# Fitting a minibinder to a CheW-like domain

How can a small helical protein grip a surface that mixes oily patches with charges? The target, a CheW-like domain-containing protein from the Bacteroidota/Chlorobiota group, offers aliphatic side chains on its strands, with aromatic, acidic and basic ones in neighboring loops. A partner must cover the nonpolar groups without stranding the polar ones away from water.

Target sequence: MHNIDISDIDKIVLFNLDDLKYAFQLSAVERVVTSVEITPLPKAPDIVLGIVNYQGLIIPVIDIRKRFRLPTKELSLEAQFVIAKTSKRLIVIVVDSVSGVYELGKSQIVDSAEAFPYTVYLSGISKIDSNIVLITDLEKFLTNEEEKILAEIV

Starting binder, 89 residues: QKEFSFEEYKKLAKILKKELKKGMGKKDGIVKAFKKLLKKLKKENNPMLMALAVRLIIAIIFKNIDDKEEVKKLLKDAKEVFKEVFKEQ

Predicted complex (target, then binder):
């Protein structure tokens, strides 16, 4: 019997940081909103820009440029906030733009998920319209130590 | 450690990509180019450049090689080269 595993067909949210294309599973996304003022959180890990209040929920904002070791960029009015859910909490990711939702067939490369030291967050690589797209793992955006610190103050 | 502006980062990416592409055309050549680049970058001790080199080797392999098993092997080889360079002091 040949069964098609529905989990082999993923929808992803494609987003941009500068001219680089990244993605993660659509199922992790709660909402995309326009940028809002970030409230600083002095005791937070360095990777955390601060917090935002979303419908009464206090959500930490993750500096994914720092996590991805990309050049820093001042927050622009055109930036978008992606509210996403990890296994432990809601987080906000600041991105330059969200390009949309795409379906990935069976072309993900599983072995790239056994990460290099500087790209632990990668889970796969894909091509969309001849562009390389780096599939990321939201569970890797915060270390266990960073999660522990956040649990004590948020 | 030096942080680069976006324009400096783009320029460096072009330079590093060109260096890595010199290994194209031979089965093990791209991995050997990566090793040579890592040895240079290790001396600079700059995590941003190391992360850039890793992203570039992944992108080059994935973009230019259609055979999934060959891609997996080359990525594994590149990871092993990274380990070798950083075990040697």
């Amino acid at each position: 019997m040949h069964n098609i595993d529905i989990s082999d067909i993923d929808k992803i949210v494609l987003f941009n940081l500068d001219d680089l294309k990244y993605a993660f599973q659509l199922s992790a996304v709660e909402r995309v909103v326009t940028s809002v003022e970030i409230t600083p959180l002095p005791k937070a890990p360095d990777i955390v820009l601060g917090i935002v209040n979303y419908q009464g929920l206090i959500i930490p904002v993750i500096d994914i440029r720092k996590r991805f070791r990309l050049p820093t960029k001042e927050l622009s009015l055109e930036a978008q906030f992606v509210i996403a859910k990890t296994s432990k909490r809601l987080i906000v990711i600041v991105v330059d733009s969200v390009s949309g939702v795409y379906e990935l067939g069976k072309s993900q490369i599983v072995d790239s998920a056994e990460a290099f030291p500087y790209t632990v967050y990668l889970s796969g690589i894909s091509k969309i319209d001849s562009n390389i797209v780096l599939i990321t793992d939201l569970e890797k955006f915060l270390t266990n130590e960073e999660e522990k610190i956040l649990a004590e103050i948020v | 450690q030096k942080e680069f502006s976006f324009e400096e980062y783009k320029k460096l990416a072009k330079i590093l990509k060109k260096e890595l592409k010199k290994g194209m055309g031979k089965k093990d050549g791209i991995v050997k180019a990566f090793k040579k680049l890592l040895k240079k970058l290790k001396k600079e001790n700059n995590p941003m450049l190391m992360a850039l080199a890793v992203r570039l080797i992944i992108a080059i392999i994935f973009k230019n090689i259609d055979d999934k098993e060959e891609v997996k092997k080359l990525l594994k080889d590149a990871k092993e080269v990274f380990k070798e360079v950083f075990k040697e002091q």

All structures and binding changes here are computed, and none is measured in the lab. Each design adds substitutions to the reference, the best binder so far.

## 1. Binder positions 6, 9 and 54

Together, p.Phe6Lys, p.Tyr9Arg and p.Val54Ala sharply reduce predicted affinity. In helix 1, Lys6 gives up the phenylalanine's contact with target Asp18, while Arg9 keeps target Pro71 but loses Leu70. In helix 3, Ala54 only grazes target Phe116 and Thr119, which valine covers. Lost nonpolar contact is a plausible cause, though no single substitution can be blamed. The starting binder remains the reference.

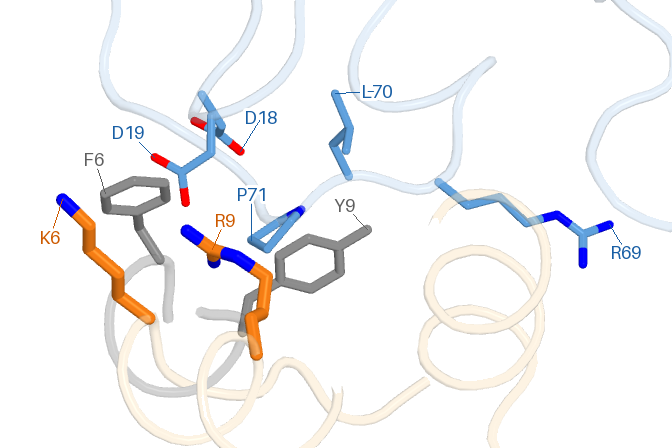
Binder p.Tyr9Arg and p.Phe6Lys near target Asp18, Leu70 and Pro71, with old side chains gray, new ones orange and target residues blue. Here and below, any dashes link polar atoms that lie close in one sampled model; only those that persist from model to model count as bonds in the text.

## 2. Binder positions 47 and 59

The variant with p.Pro47Glu and p.Ala59Val, both in helix 3, shows better predicted binding. Pro47 rests against target Arg69 and Tyr118; glutamate keeps the tyrosine contact and forms a salt bridge with the arginine. Val59 settles against target Ile132, which alanine scarcely reaches. Elsewhere, binder Asp66 pairs with target Lys127. Charge pairing and fuller packing may both help, and this design becomes the reference.

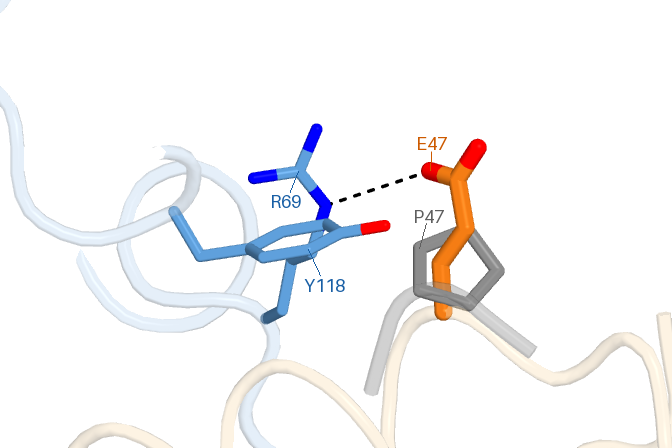
Binder p.Pro47Glu beside target Arg69 and Tyr118.

## 3. Binder positions 48 and 82

The variant with p.Met48Phe and p.Phe82Tyr is expected to keep roughly the reference's affinity. In helix 3, Phe48 extends methionine's contact with target Pro71 to Arg69 and Leu70. In helix 4, Tyr82 stays against target Pro117 and Tyr118 but loses Phe116. The broader contact at 48 brings no net benefit, and the reference stands.

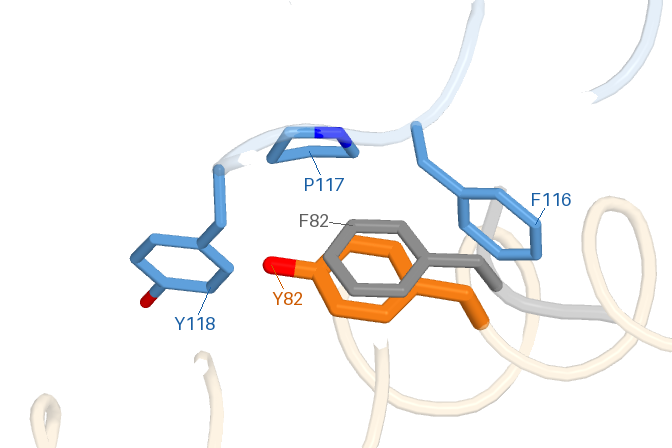
Binder p.Phe82Tyr with target Phe116, Pro117 and Tyr118.

## 4. Binder positions 48 and 78

In this binder, p.Met48Tyr with p.Ala78Gly leaves modelled binding essentially unaltered. Tyr48 trades target Pro71 for Arg69 and Leu70. In helix 4, Gly78 lacks the methyl group that meets target Phe116 and only brushes the ring. That small contact appears dispensable here. Neither substitution is kept.

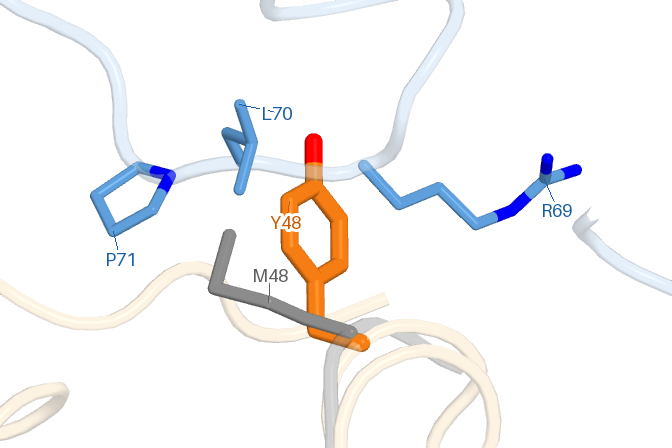
Binder p.Met48Tyr near target Arg69, Leu70 and Pro71.

## 5. Binder positions 13, 62 and 82

Following p.Ala13Gln, p.Phe62Gly and p.Phe82Tyr, the target is predicted to be bound better than by the reference. In helix 1, Gln13 hydrogen-bonds to target Asp19, where alanine has no lasting contact. In helix 3, Gly62 sheds the ring's contacts with target Val110, Ile125 and Ile132, and its backbone hydrogen-bonds to target Lys127. Tyr82 again holds target Pro117 and Tyr118.

Binder Val71 now reaches target Val110, and binder Lys83 pairs with target Glu114. Removing a bulky ring may let the surfaces settle together, but the credit cannot be divided. All three substitutions enter the new reference.

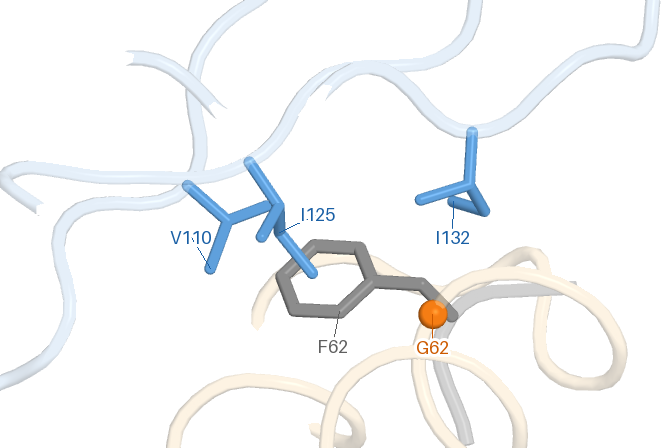
Binder p.Phe62Gly beside target Val110, Ile125 and Ile132.

## 6. Binder positions 45, 48 and 63

For p.Asn45Gly, p.Met48Phe and p.Lys63Ala, the prediction is a steep decline from the reference. Loop position 45 makes no stable target contact either way. Phe48 leans on target Arg69 and Leu70, which methionine now only skims. In helix 3, Ala63 retains the backbone hydrogen bond to target Lys127 but loses Ile132. Lysine's long carbon chain may be useful packing material, although the effects are entangled. The reference is retained.

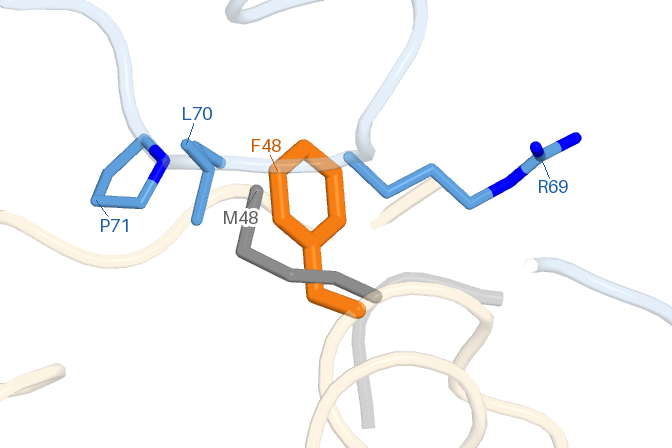
Binder p.Met48Phe with target Arg69, Leu70 and Pro71.

## 7. Binder positions 6 and 54

The p.Phe6Leu and p.Val54Ile substitutions are jointly about neutral for predicted affinity. Leu6 meets target Pro71 instead of Asp18. Ile54 keeps valine's contact with target Phe116 and adds Tyr118 and Thr119, while neighboring binder Ala51 loses target Tyr118. The extra carbon seems to redistribute packing without improving it, so the reference stays.

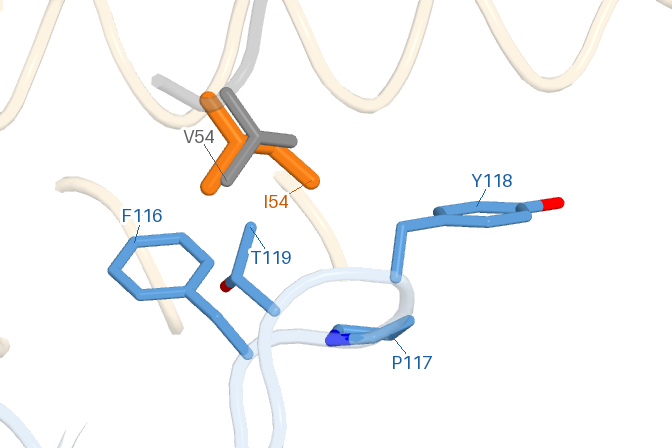
Binder p.Val54Ile beside target Phe116, Tyr118 and Thr119.

## 8. Binder positions 47 and 55

The variant with p.Glu47Gln and p.Arg55Lys shows poorer predicted binding. Gln47 replaces the salt bridge to target Arg69 with a hydrogen bond. In helix 3, Lys55 preserves arginine's contacts with target Leu20 and Leu134 and its hydrogen bond to the target Phe68 backbone, adding another to Tyr22. Similar contacts need not be equivalent: arginine's flat, multi-donor tip may fit better, though that remains an inference. Both substitutions are dropped.

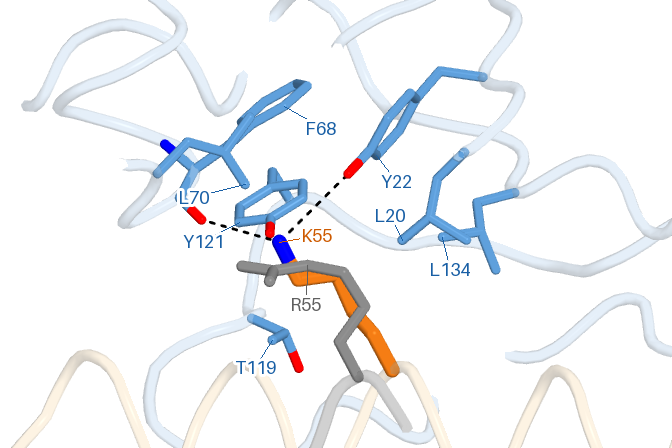
Binder p.Arg55Lys among target Leu20, Tyr22, Phe68 and Leu134.

## 9. Binder positions 4, 48 and 57

The variant with p.Phe4Val, p.Met48Phe and p.Ile57Phe is expected to lose much affinity. Loop position 4 hardly meets target Pro71 before or after, and position 57 in helix 3 has no persistent target contact. Phe48 again engages target Arg69 and Leu70, while binder Ile58 loses target Phe116. These contacts explain little of so large a drop; disturbed packing within the binder is one possibility. The reference holds.

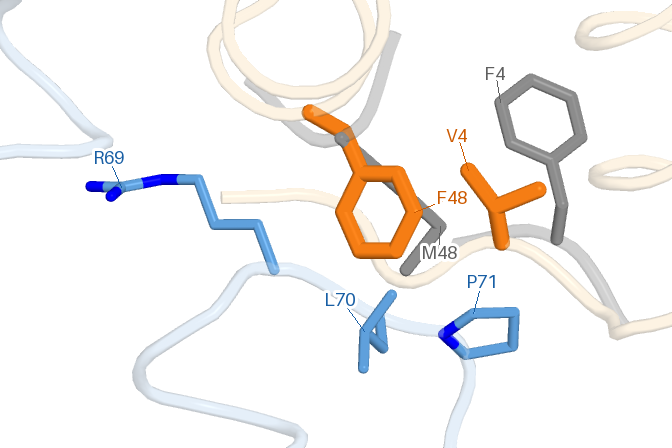
Binder p.Met48Phe and p.Phe4Val near target Arg69, Leu70 and Pro71.

## 10. Binder positions 62, 63 and 78

In this binder, combining p.Gly62Leu, p.Lys63Ala and p.Ala78Gly reduces modelled binding. Leu62 keeps the backbone hydrogen bond to target Lys127 and adds contact with Ile125 and Ile132. Ala63 withdraws almost entirely from target Lys127 and Ile132, as Gly78 does from target Phe116. Binder Val71 also loses target Val110. Since glycine at 78 is tolerated in design 4, suspicion falls on added bulk at 62 or the shortened side chain at 63. Nothing is carried forward.

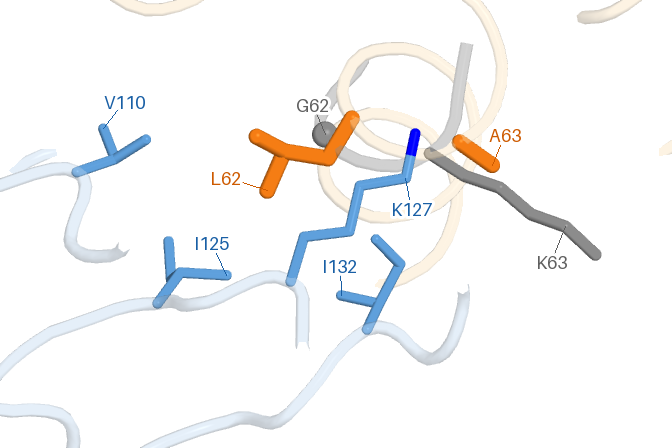
Binder p.Gly62Leu and p.Lys63Ala beside target Ile125, Lys127 and Ile132.

## 11. Binder positions 6, 58 and 83

Following p.Phe6Glu, p.Ile58Met and p.Lys83Arg, the target is predicted to be bound about as well as by the reference. Glu6 touches target Lys73 but sits near the like charge of target Asp18. In helix 3, flexible Met58 reaches beyond isoleucine's partner, target Phe116, to Leu122, Gly124, Ile125 and Leu134. In helix 4, Arg83 preserves the salt bridge to target Glu114. Repulsion might offset better packing, or each may matter little. The reference is unchanged.

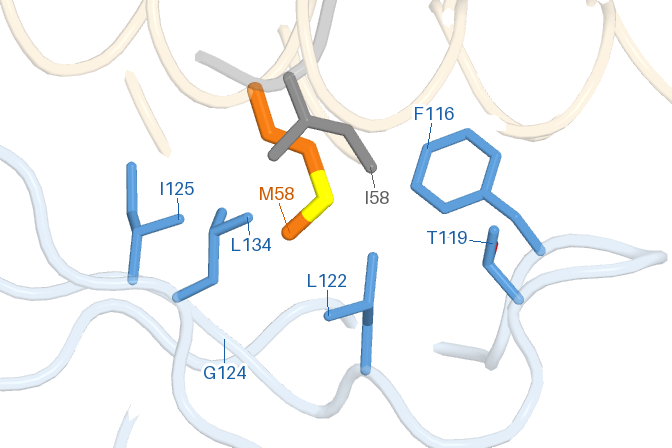
Binder p.Ile58Met among target Phe116, Leu122, Ile125 and Leu134.

## 12. Binder positions 47 and 68

For p.Glu47Gln and p.Lys68Gln, the prediction is no clear departure from the reference, which stays. Gln47 again exchanges the salt bridge to target Arg69 for a hydrogen bond. In helix 4, Gln68 keeps lysine's hydrogen bond to the target Ser107 backbone and its contact with Val110, but loses Gln108. Neither charge seems essential, which points toward p.Arg55Lys as the likelier liability in design 8.

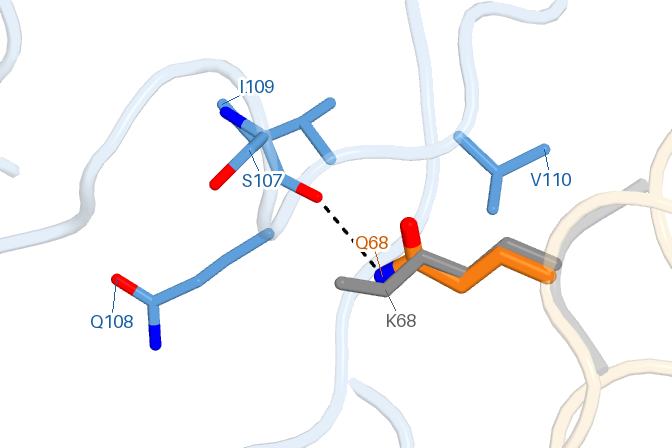
Binder p.Lys68Gln near target Ser107, Gln108 and Val110.

## 13. Binder positions 2 and 6

The p.Lys2Arg and p.Phe6Leu substitutions have little combined effect on predicted affinity. Neither basic residue at loop position 2 holds on to the target, and Leu6 again swaps target Asp18 for Pro71. With leucine and glutamate both tolerated at 6, the decline in design 1 more likely involves positions 9 or 54. The reference remains.

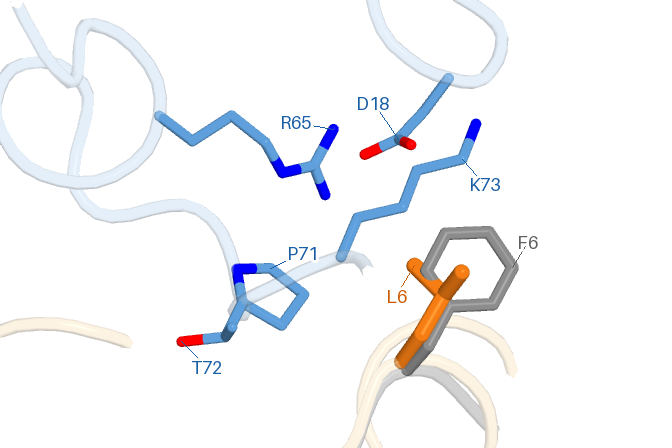
Binder p.Phe6Leu near target Asp18 and Pro71.

## 14. Binder positions 78 and 83

The variant with p.Ala78Ser and p.Lys83Asp shows practically unchanged predicted binding. Ser78 loosens alanine's contact with target Phe116, and Asp83 abandons the salt bridge to target Glu114. That bridge may be worth little because water competes for surface charges. Neither substitution is adopted.

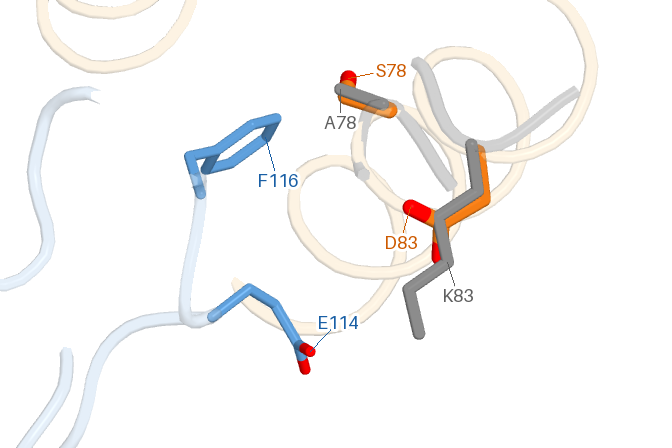
Binder p.Ala78Ser and p.Lys83Asp near target Glu114 and Phe116.

## 15. Binder positions 9, 78 and 79

The variant with p.Tyr9Phe, p.Ala78Pro and p.Lys79Leu is expected to lose affinity. Phe9 preserves tyrosine's contacts with target Leu70 and Pro71, whereas Pro78 retreats from target Phe116. In helix 4, Leu79 still touches target Glu114 and Phe116, but cannot make lysine's hydrogen bonds to the backbone of target Glu114 and Ala115. Those lost bonds, or proline straining the helix, could explain the decline. The reference is kept.

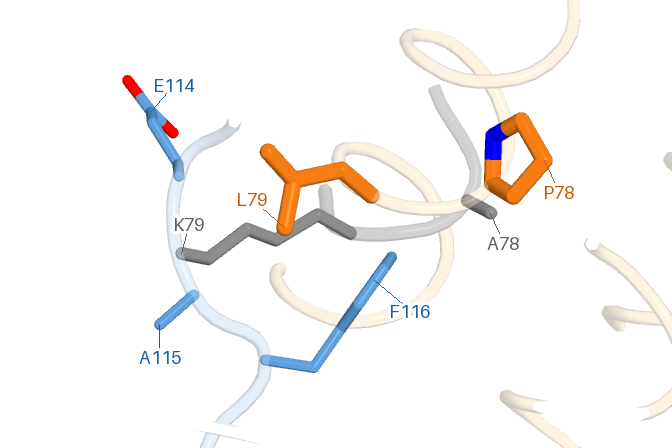
Binder p.Lys79Leu and p.Ala78Pro beside target Glu114, Ala115 and Phe116.

## 16. Binder positions 65 and 75

In this binder, p.Ile65Val with p.Leu75Ala reduces modelled binding. Loop position 65 only skirts target Lys127 before and after. In helix 4, Ala75 loses leucine's faint contacts with target Phe116 and Ile125. Such marginal contacts hardly explain the result; the larger side chains may instead support the binder's shape. Both substitutions are discarded.

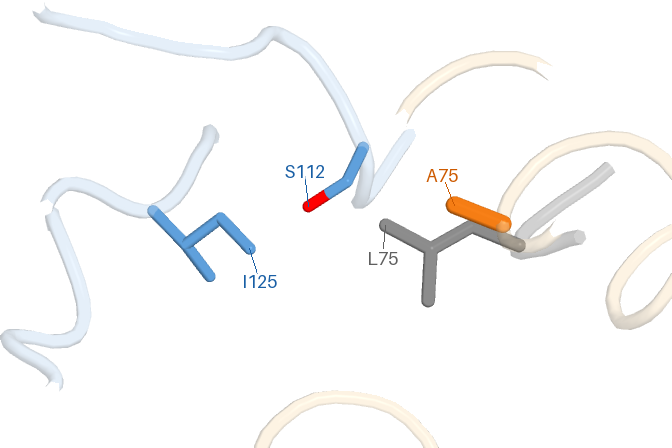
Binder p.Leu75Ala near target Ser112 and Ile125.

## What the predictions favor

The best binder is design 5, carrying p.Ala13Gln, p.Pro47Glu, p.Ala59Val, p.Phe62Gly and p.Phe82Tyr. Its interface is confidently modelled, and its predicted binding is far better than the starting binder's.

Final sequence: QKEFSFEEYKKLQKILKKELKKGMGKKDGIVKAFKKLLKKLKKENNEMLMALAVRLIIVIIGKNIDDKEEVKKLLKDAKEVYKEVFKEQ

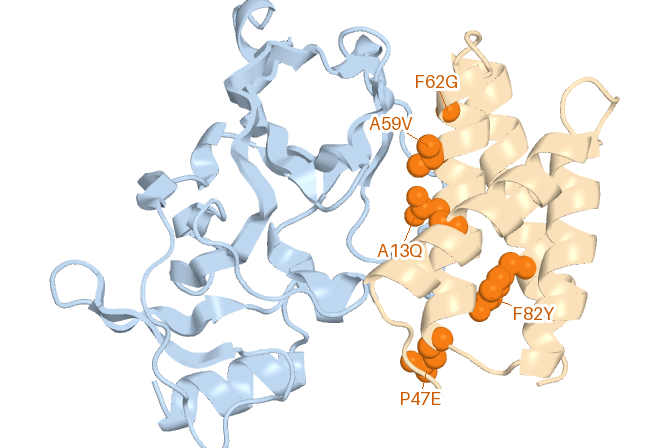
The final complex, with the target pale blue, the binder pale orange and side chains that differ from the start as orange spheres.

The predictions favor a nonpolar center. Binder Phe34, Val54, Ile58 and Ala78 surround target Phe116, while binder Met50, Ala51 and Tyr82 cover target Tyr118. Binder Val59 meets target Leu20 and Ile132, and the ring of binder Tyr9 covers target Leu70 and Pro71.

Around this center, they favor well-placed polar groups: Gln13 for target Asp19, glutamate or glutamine at 47 for target Arg69, and Arg55 and Lys79 for the target's backbone. Near target Lys127, the favored arrangement is a tiny residue at 62, a long one at 63 and an acid at 66. Positions 6 and 83 appear permissive.

Because the substitutions come in groups, the cautions are tentative. The predictions disfavor designs that shrink Val54, Lys63 or Leu75, restore bulk at 62, replace Tyr9, Arg55 or Lys79, or put proline in helix 4. An aromatic ring at 48 adds contacts, yet no design carrying one improves predicted binding.